Biochemist: The target is a family 2 glycosyl transferase: MNILILAAGDYAAEQTERRFPIWMSEVDGVLVLERQIRALRKVGDARFIFAFRQADADAFFLADIVEQVAPGSKVITIRRETGGAACTALLAADAVDMDDELIVASATDQIDVDIADCIVRFRSRRADAGVLTFPSLHPRYSYVRIDAEGWVVESAEKRPISRAASAGLYWFARSQDFFDAASEMILKDAHVHGRFYICPALNELVLRHKRIDAIGIEQEQYHPLKSERGLTNLAGGTEAYA

The starting minibinder is: SSYERMLRVALQGHARKYYLAGLITKDELFQKFLEMHEFYRDEVPDEVFQKMKEVLLEVFESV

The two are predicted to dock like this:
């Protein structure tokens, strides 16, 4: 299985004031990124791919860090701002085994569920893709609309077409299906406010008659790292910002 | 601290990849991480800066 962790996005103003990535914060004696890698490793034999800003990789020794936590991982460095998370993910295409499964995750979207159990369900339903969702209506999130059989039939960025917001974790039975969908979305110029997001690429899979499962998680299991409060919630009230 | 944890994990990763593989000497490992430590002189409080140096020396002695 390929696991692509996107960590080249924008930070909240408080976290980016000194260019310290929020996912480099220590929570309960470990880095948030370490915590995420340990949780995702439980899905089985996995190859990690990290997309970092070049400046962050240099300033915070990220190649050395991921070598310790995820030996044999690949690092893709991003020198210039991309056209969005989908564009950043496409830069990792050469590092991915296209015939294997793919998880696309964000270092700023921390999730407290058994991801291995989620993958087992996606496989057992013979899904081509999967997404984790949480209840929301806030315009800051991506949304999926789900039919009576539990299949995703539409996705939208920044527009609540349902109560099912994306938690920022996506699974694909074949990595090629994601890269084809993201490429087609970009070719169609299907951006939102000038940026190409991950979730709208799911519409290209729907058009190709692919099955996309959605697993709802509790709102309390989703920890968006947009502020210091996100770190506190991960730690259960422990000092999260050092 | 976050910087202390970062330094410890980075040093261990570099040692695994290069020092334990015989690609660099112990002195070369130490000099790399002395340079990394100095990068943070003006980026963190003095107490954190000194704790990071203690971690560096501790990990260096353990290899």
């Amino acid at each position: 299985m390929n696991i692509l962790i996107l960590a080249a996005g924008d930070y909240a103003a408080e976290q980016t004031e000194r260019r310290f990535p929020i996912w480099m914060s220590e929570v309960d004696g470990v880095l948030v990124l370490e915590r995420q890698i340990r949780a995702l490793r439980k899905v089985g034999d996995a190859r990690f791919i990290f997309a970092f800003r070049q400046a962050d990789a240099d300033a915070f020794f990220l190649a050395d860090i991921v070598e310790q936590v995820a030996p044999g991982s690949k690092v893709i460095t991003i020198r210039r701002e991309t056209g969005g998370a989908a564009c950043t993910a496409l830069l990792a295409a050469d590092a991915v085994d296209m015939d294997d499964e793919l998880i696309v995750a964000s270092a700023t979207d921390q999730i407290d569920v058994d991801i291995a159990d989620c993958i087992v369900r996606f496989r057992s339903r013979r899904a081509d893709a999967g997404v984790l969702t949480f209840p929301s209506l806030h315009p800051r999130y991506s949304y999926v609309r789900i039919d009576a059989e539990g299949w995703v039939v539409e996705s939208a960025e920044k527009r609540p077409i349902s109560r099912a917001a994306s938690a920022g974790l996506y699974w694909f039975a074949r990595s090629q299906d994601f890269f084809d969908a993201a490429s087609e979305m970009i070719l169609k110029d299907a951006h939102v406010h000038g940026r190409f997001y991950i979730c709208p690429a799911l519409n290209e899979l729907v058009l190709r008659h692919k099955r996309i499962d959605a697993i709802g998680i509790e709102q309390e299991q989703y920890h968006p790292l947009k502020s210091e409060r996100g770190l506190t919630n991960l730690a259960g009230g422990t000092e999260a910002y050092a | 601290s976050s910087y202390e944890r970062m330094l410890r994990v980075a040093l261990q990763g570099h040692a695994r990849k290069y020092y334990l593989a015989g690609l660099i000497t112990k002195d070369e490992l130490f000099q790399k991480f002395l340079e990394m430590h100095e990068f943070y002189r003006d980026e963190v409080p003095d107490e954190v800066f000194q704790k990071m140096k203690e971690v560096l020396l501790e990990v260096f002695e353990s290899v």

Structural biologist: All structures and effects on binding here are a prediction model's presumably reasonable guesses, not measurements.

Biochemist: What does Y3W do in the binder's first helix?

Structural biologist: Y3 rests against the target's F20. The variant scores below the start, which remains our template. It has no reliable placement, so I can only suggest that the larger ring fits poorly.

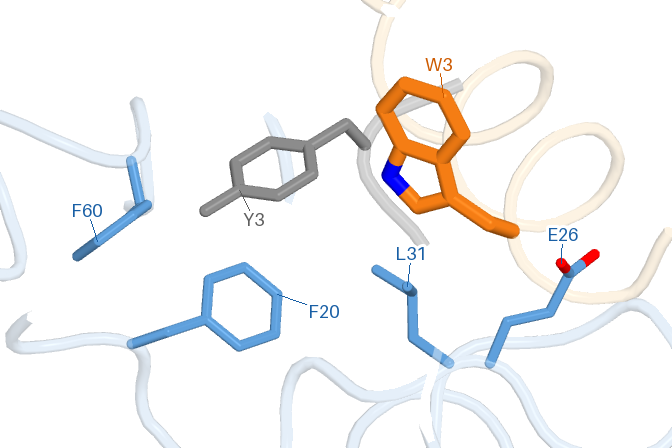
Y3W overlaid on the template's pose near target F20, with the old side chain gray, the new one orange and target residues blue. Dashes in these pictures mark polar contacts in a single prediction; some don't hold up in repeat predictions, and the text doesn't count them.

Biochemist: And R5K?

Structural biologist: R5 forms a salt bridge with target E34, hydrogen-bonds to G29's backbone and touches E26, V30 and L31, close to the like-charged R38. Lysine ranks far worse, with no trustworthy pose. It keeps the charge but probably cannot span E34 and G29 as arginine's broad guanidinium group does.

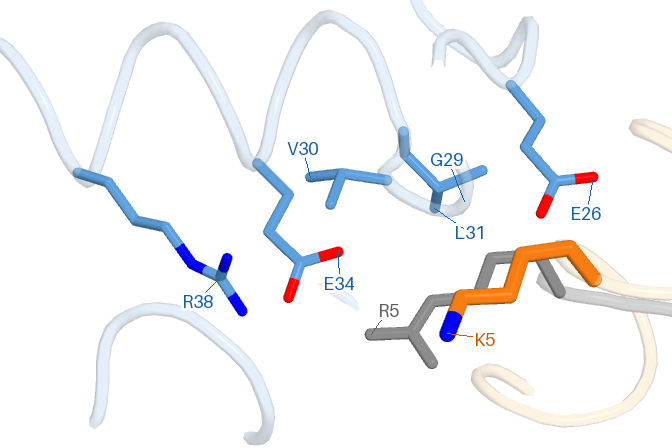
R5K beside target G29, L31, E34 and R38.

Biochemist: What about the opposite swap, K17R?

Structural biologist: K17 lies against target E67. The variant ranks about level, so the template stays. Arginine keeps E67 and hydrogen-bonds to target A63's backbone, while other contacts come and go, perhaps cancelling out.

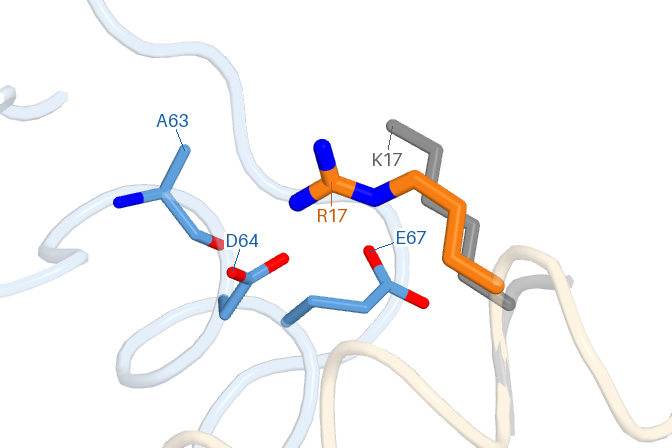
K17R with target A63, D64 and E67.

Biochemist: How does K32M fare, in the second helix?

Structural biologist: K32 only grazes target D64, yet methionine underperforms in silico. Its pose is uncertain, so contacts offer no explanation, though losing a positive charge near an aspartate may matter.

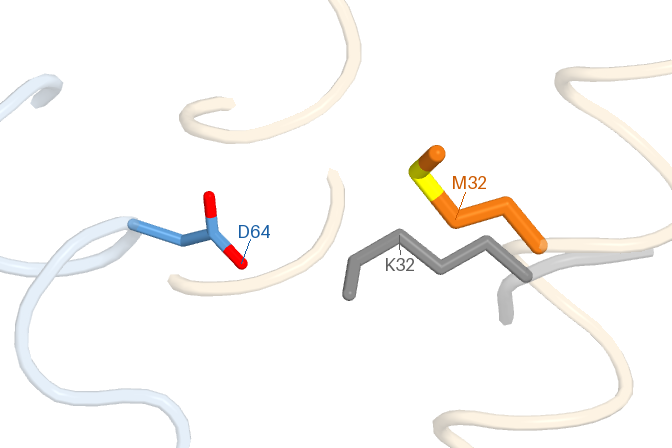
K32M overlaid on the template's pose near target D64.

Biochemist: What happens with V9L?

Structural biologist: V9, in the first helix, touches target I65 and Q68. This variant is predicted to bind far more tightly and becomes the template. Leucine meets target L31, I65 and V69, apparently filling a hydrophobic patch that valine is too short to cover. Amid other shifts, binder M6 trades target F60 for L31, and binder R16 gains E67 and P71.

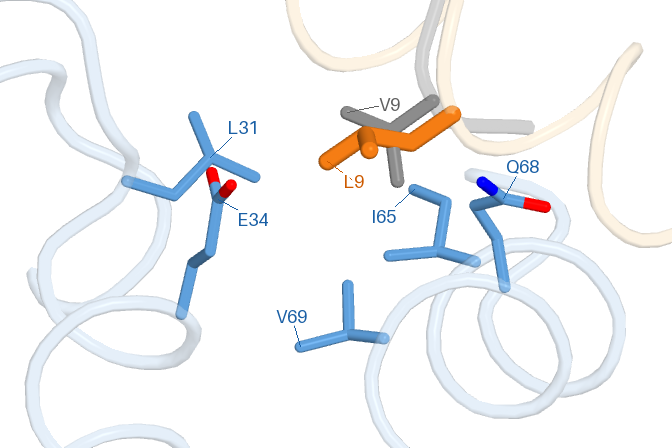
V9L among target L31, I65, Q68 and V69.

Biochemist: And F39Y?

Structural biologist: F39, in the second helix, contacts target A59, F60 and F61. Tyrosine scores above the template and is carried forward with L9. It retains only F61, so packing doesn't explain the gain. Its hydroxyl might suit a partly exposed position.

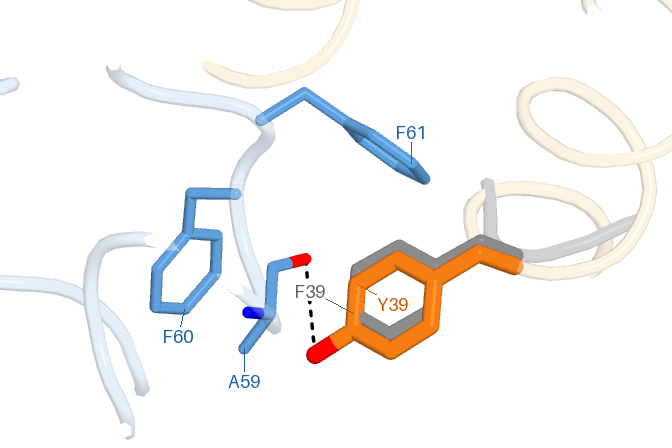
F39Y beside target A59, F60 and F61.

Biochemist: What about M36L, a turn away?

Structural biologist: M36 sits against target F61 and D64. The modelled interaction gets much weaker. Leucine keeps F61 but loses D64, and its branched shape may fit less well than methionine's flexible chain.

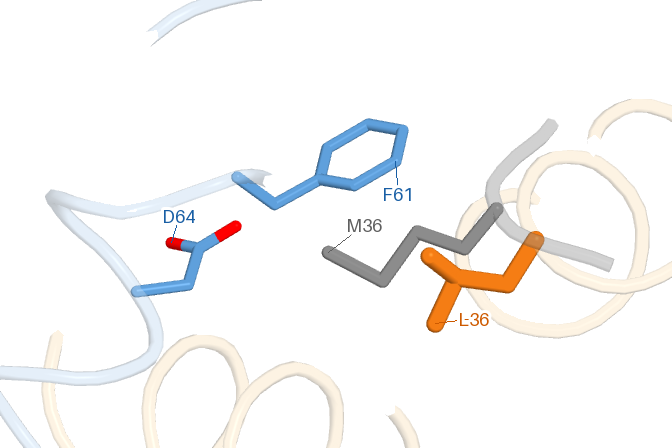
M36L with target F61 and D64.

Biochemist: Back in the first helix, how does A10M do?

Structural biologist: A10 lightly brushes target F61, D64 and I65. Methionine scores far below the template, and the binder cannot be placed with confidence. There is probably too little room for a long side chain.

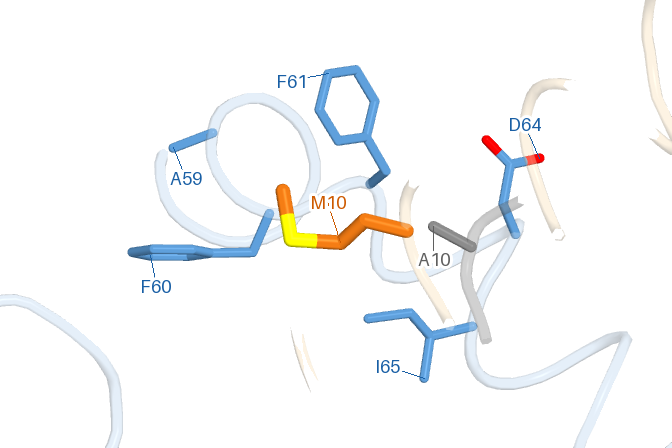
A10M near target F61, D64 and I65.

Biochemist: And M36P?

Structural biologist: This again replaces the methionine touching target F61 and D64, and it ranks far worse. Proline still meets F61, but binder Y40 loses that ring, and binder R16 loses target E67 and P71. Lacking a backbone amide hydrogen, proline likely distorts the second helix.

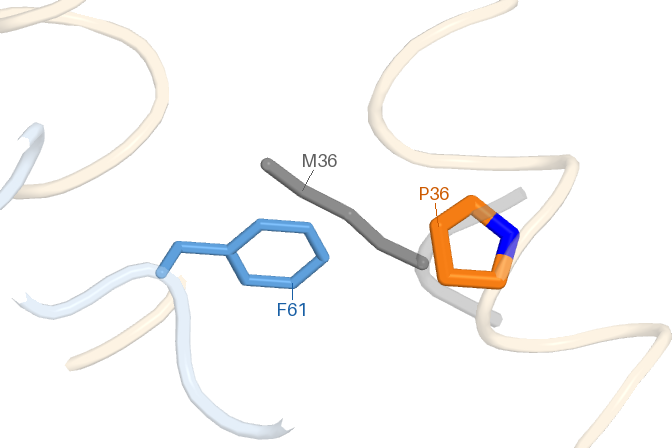
M36P near target F61, with the template overlaid on the variant's pose.

Biochemist: What does the S2T mutation do?

Structural biologist: S2, at the start of the first helix, touches target F20 and hydrogen-bonds to E26's backbone. The variant is predicted to bind more weakly. Threonine keeps those interactions and adds a hydrogen bond from its own backbone to E26, so the contacts leave this unexplained.

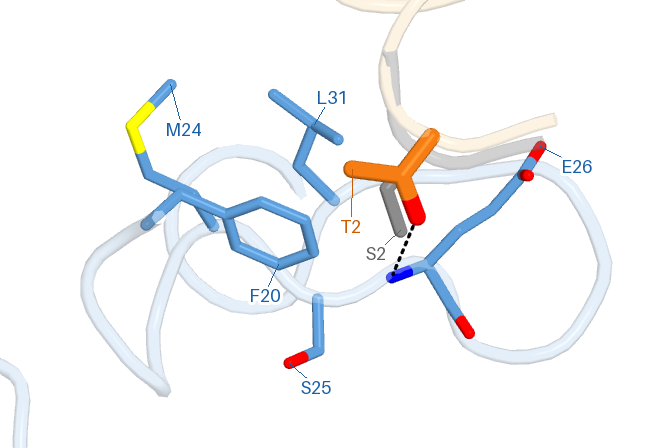
S2T beside target F20, S25 and E26.

Biochemist: How about Q12T?

Structural biologist: Q12, in the first helix, leans on target Q68. Threonine underperforms badly in silico, leaving no dependable pose. Shorter and branched near the backbone, it may both miss Q68 and destabilize the helix.

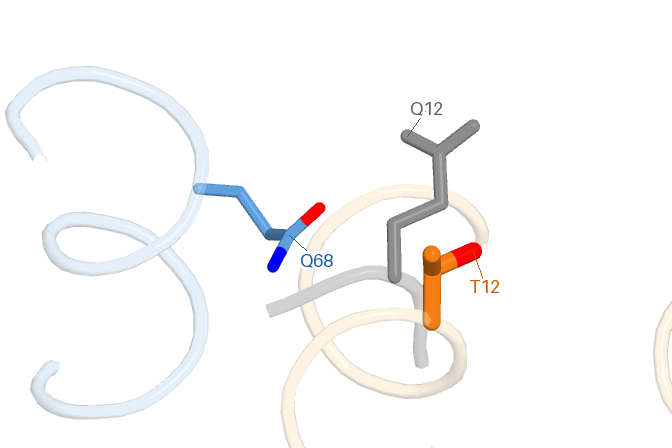
Q12T with target Q68.

Biochemist: And E43Q?

Structural biologist: E43, in the second helix, has no consistent contact with the target. Glutamine ranks better and joins the template. It merely skims target F60, so the benefit may come from removing a negative charge facing a rather acidic surface.

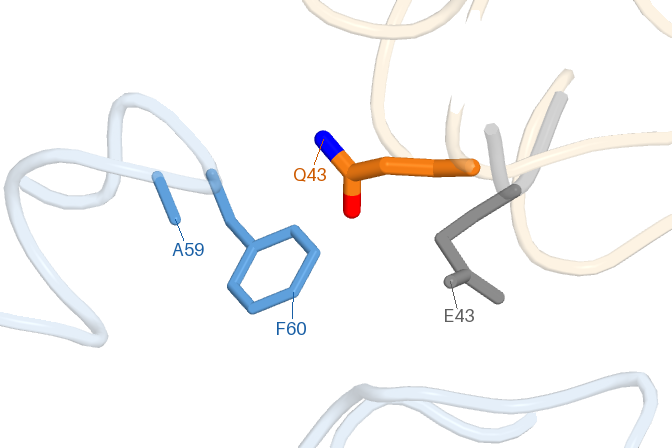
E43Q near target A59 and F60, with the previous binder overlaid on the variant's pose.

Biochemist: What happens with A10F?

Structural biologist: In this template, A10 nestles against target I65. The variant is predicted to bind far more weakly. The ring contacts target F61 and D64 instead, and binder R16 loses target E67. As with methionine, bulk here probably prevents a close fit.

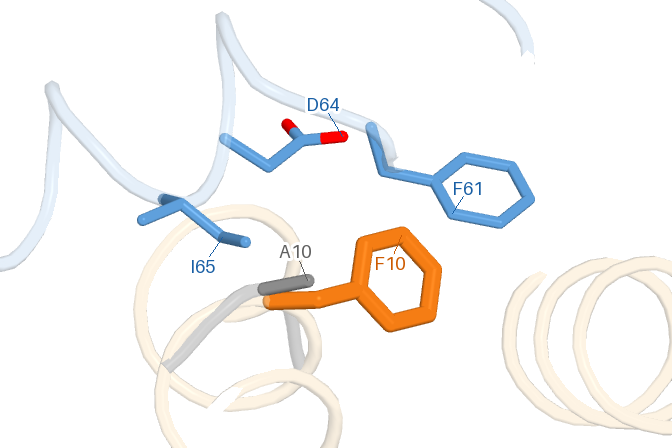
A10F among target F61, D64 and I65.

Biochemist: And K17A?

Structural biologist: K17 still touches target E67. The predicted binding is essentially unchanged, and the template keeps lysine. Alanine contacts E67 too. Together with the arginine variant, this suggests that neither length nor positive charge matters much here.

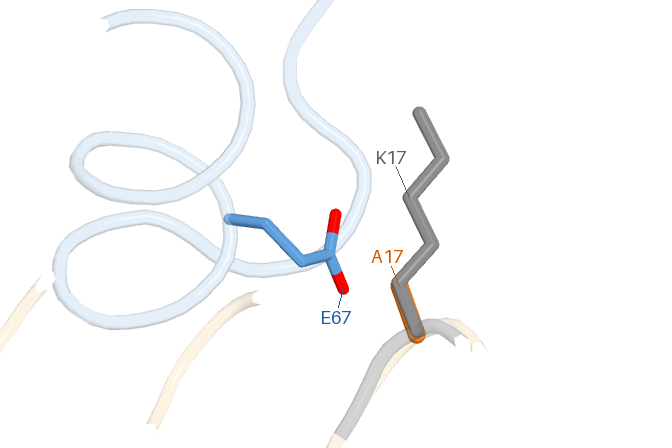
K17A beside target E67.

Biochemist: What does L9E do?

Structural biologist: L9 sits among target L31, I65 and V69. Glutamate scores far below the template. The binder adopts a different pose, with E9 just brushing target Q68, likely because burying a charge in that hydrophobic patch is costly.

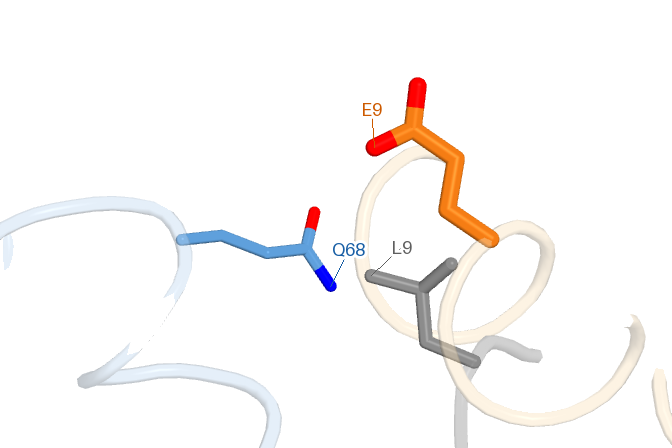
L9E near target Q68, with the template overlaid on the variant's pose.

Biochemist: Which design comes out best overall?

Structural biologist: The one carrying V9L, F39Y and E43Q, which ranks far better than the start and has a confidently predicted interface.

Its sequence is: SSYERMLRLALQGHARKYYLAGLITKDELFQKFLEMHEYYRDQVPDEVFQKMKEVLLEVFESV

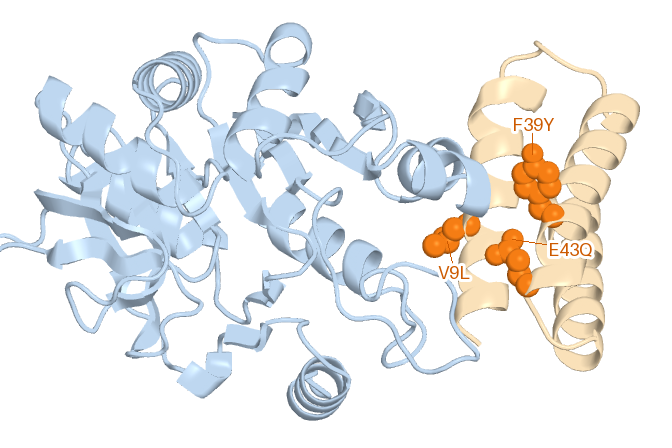
The final complex, with the target pale blue, the binder pale orange and side chains that differ from the start as orange spheres.

Biochemist: So what does this target want from a binder?

Structural biologist: The predictions favor a hydrophobic center on the first helix, with leucine at position 9 reaching target L31, I65 and V69, and a small alanine at 10. Binder M6 also lies in this center, although no variant tests it. Around it, they favor arginine at 5 for target E34 and G29, glutamine at 12 against Q68, and serine at 2 and tyrosine at 3 beside F20. Binder H14 and R16, also untested, hydrogen-bond to target D64 and Q68 respectively.

On the second helix, they favor methionine at 36 and tyrosine at 39, which join binder Y40 around target F61, along with lysine at 32 and neutral glutamine at 43. Binder position 17 tolerates lysine, arginine or alanine. The changes to avoid are a negative charge at 9, bulk at 10, threonine at 12 and proline at 36. Even conservative swaps such as R5K and M36L carry a large predicted cost, so side-chain shape seems to matter alongside charge and hydrophobicity.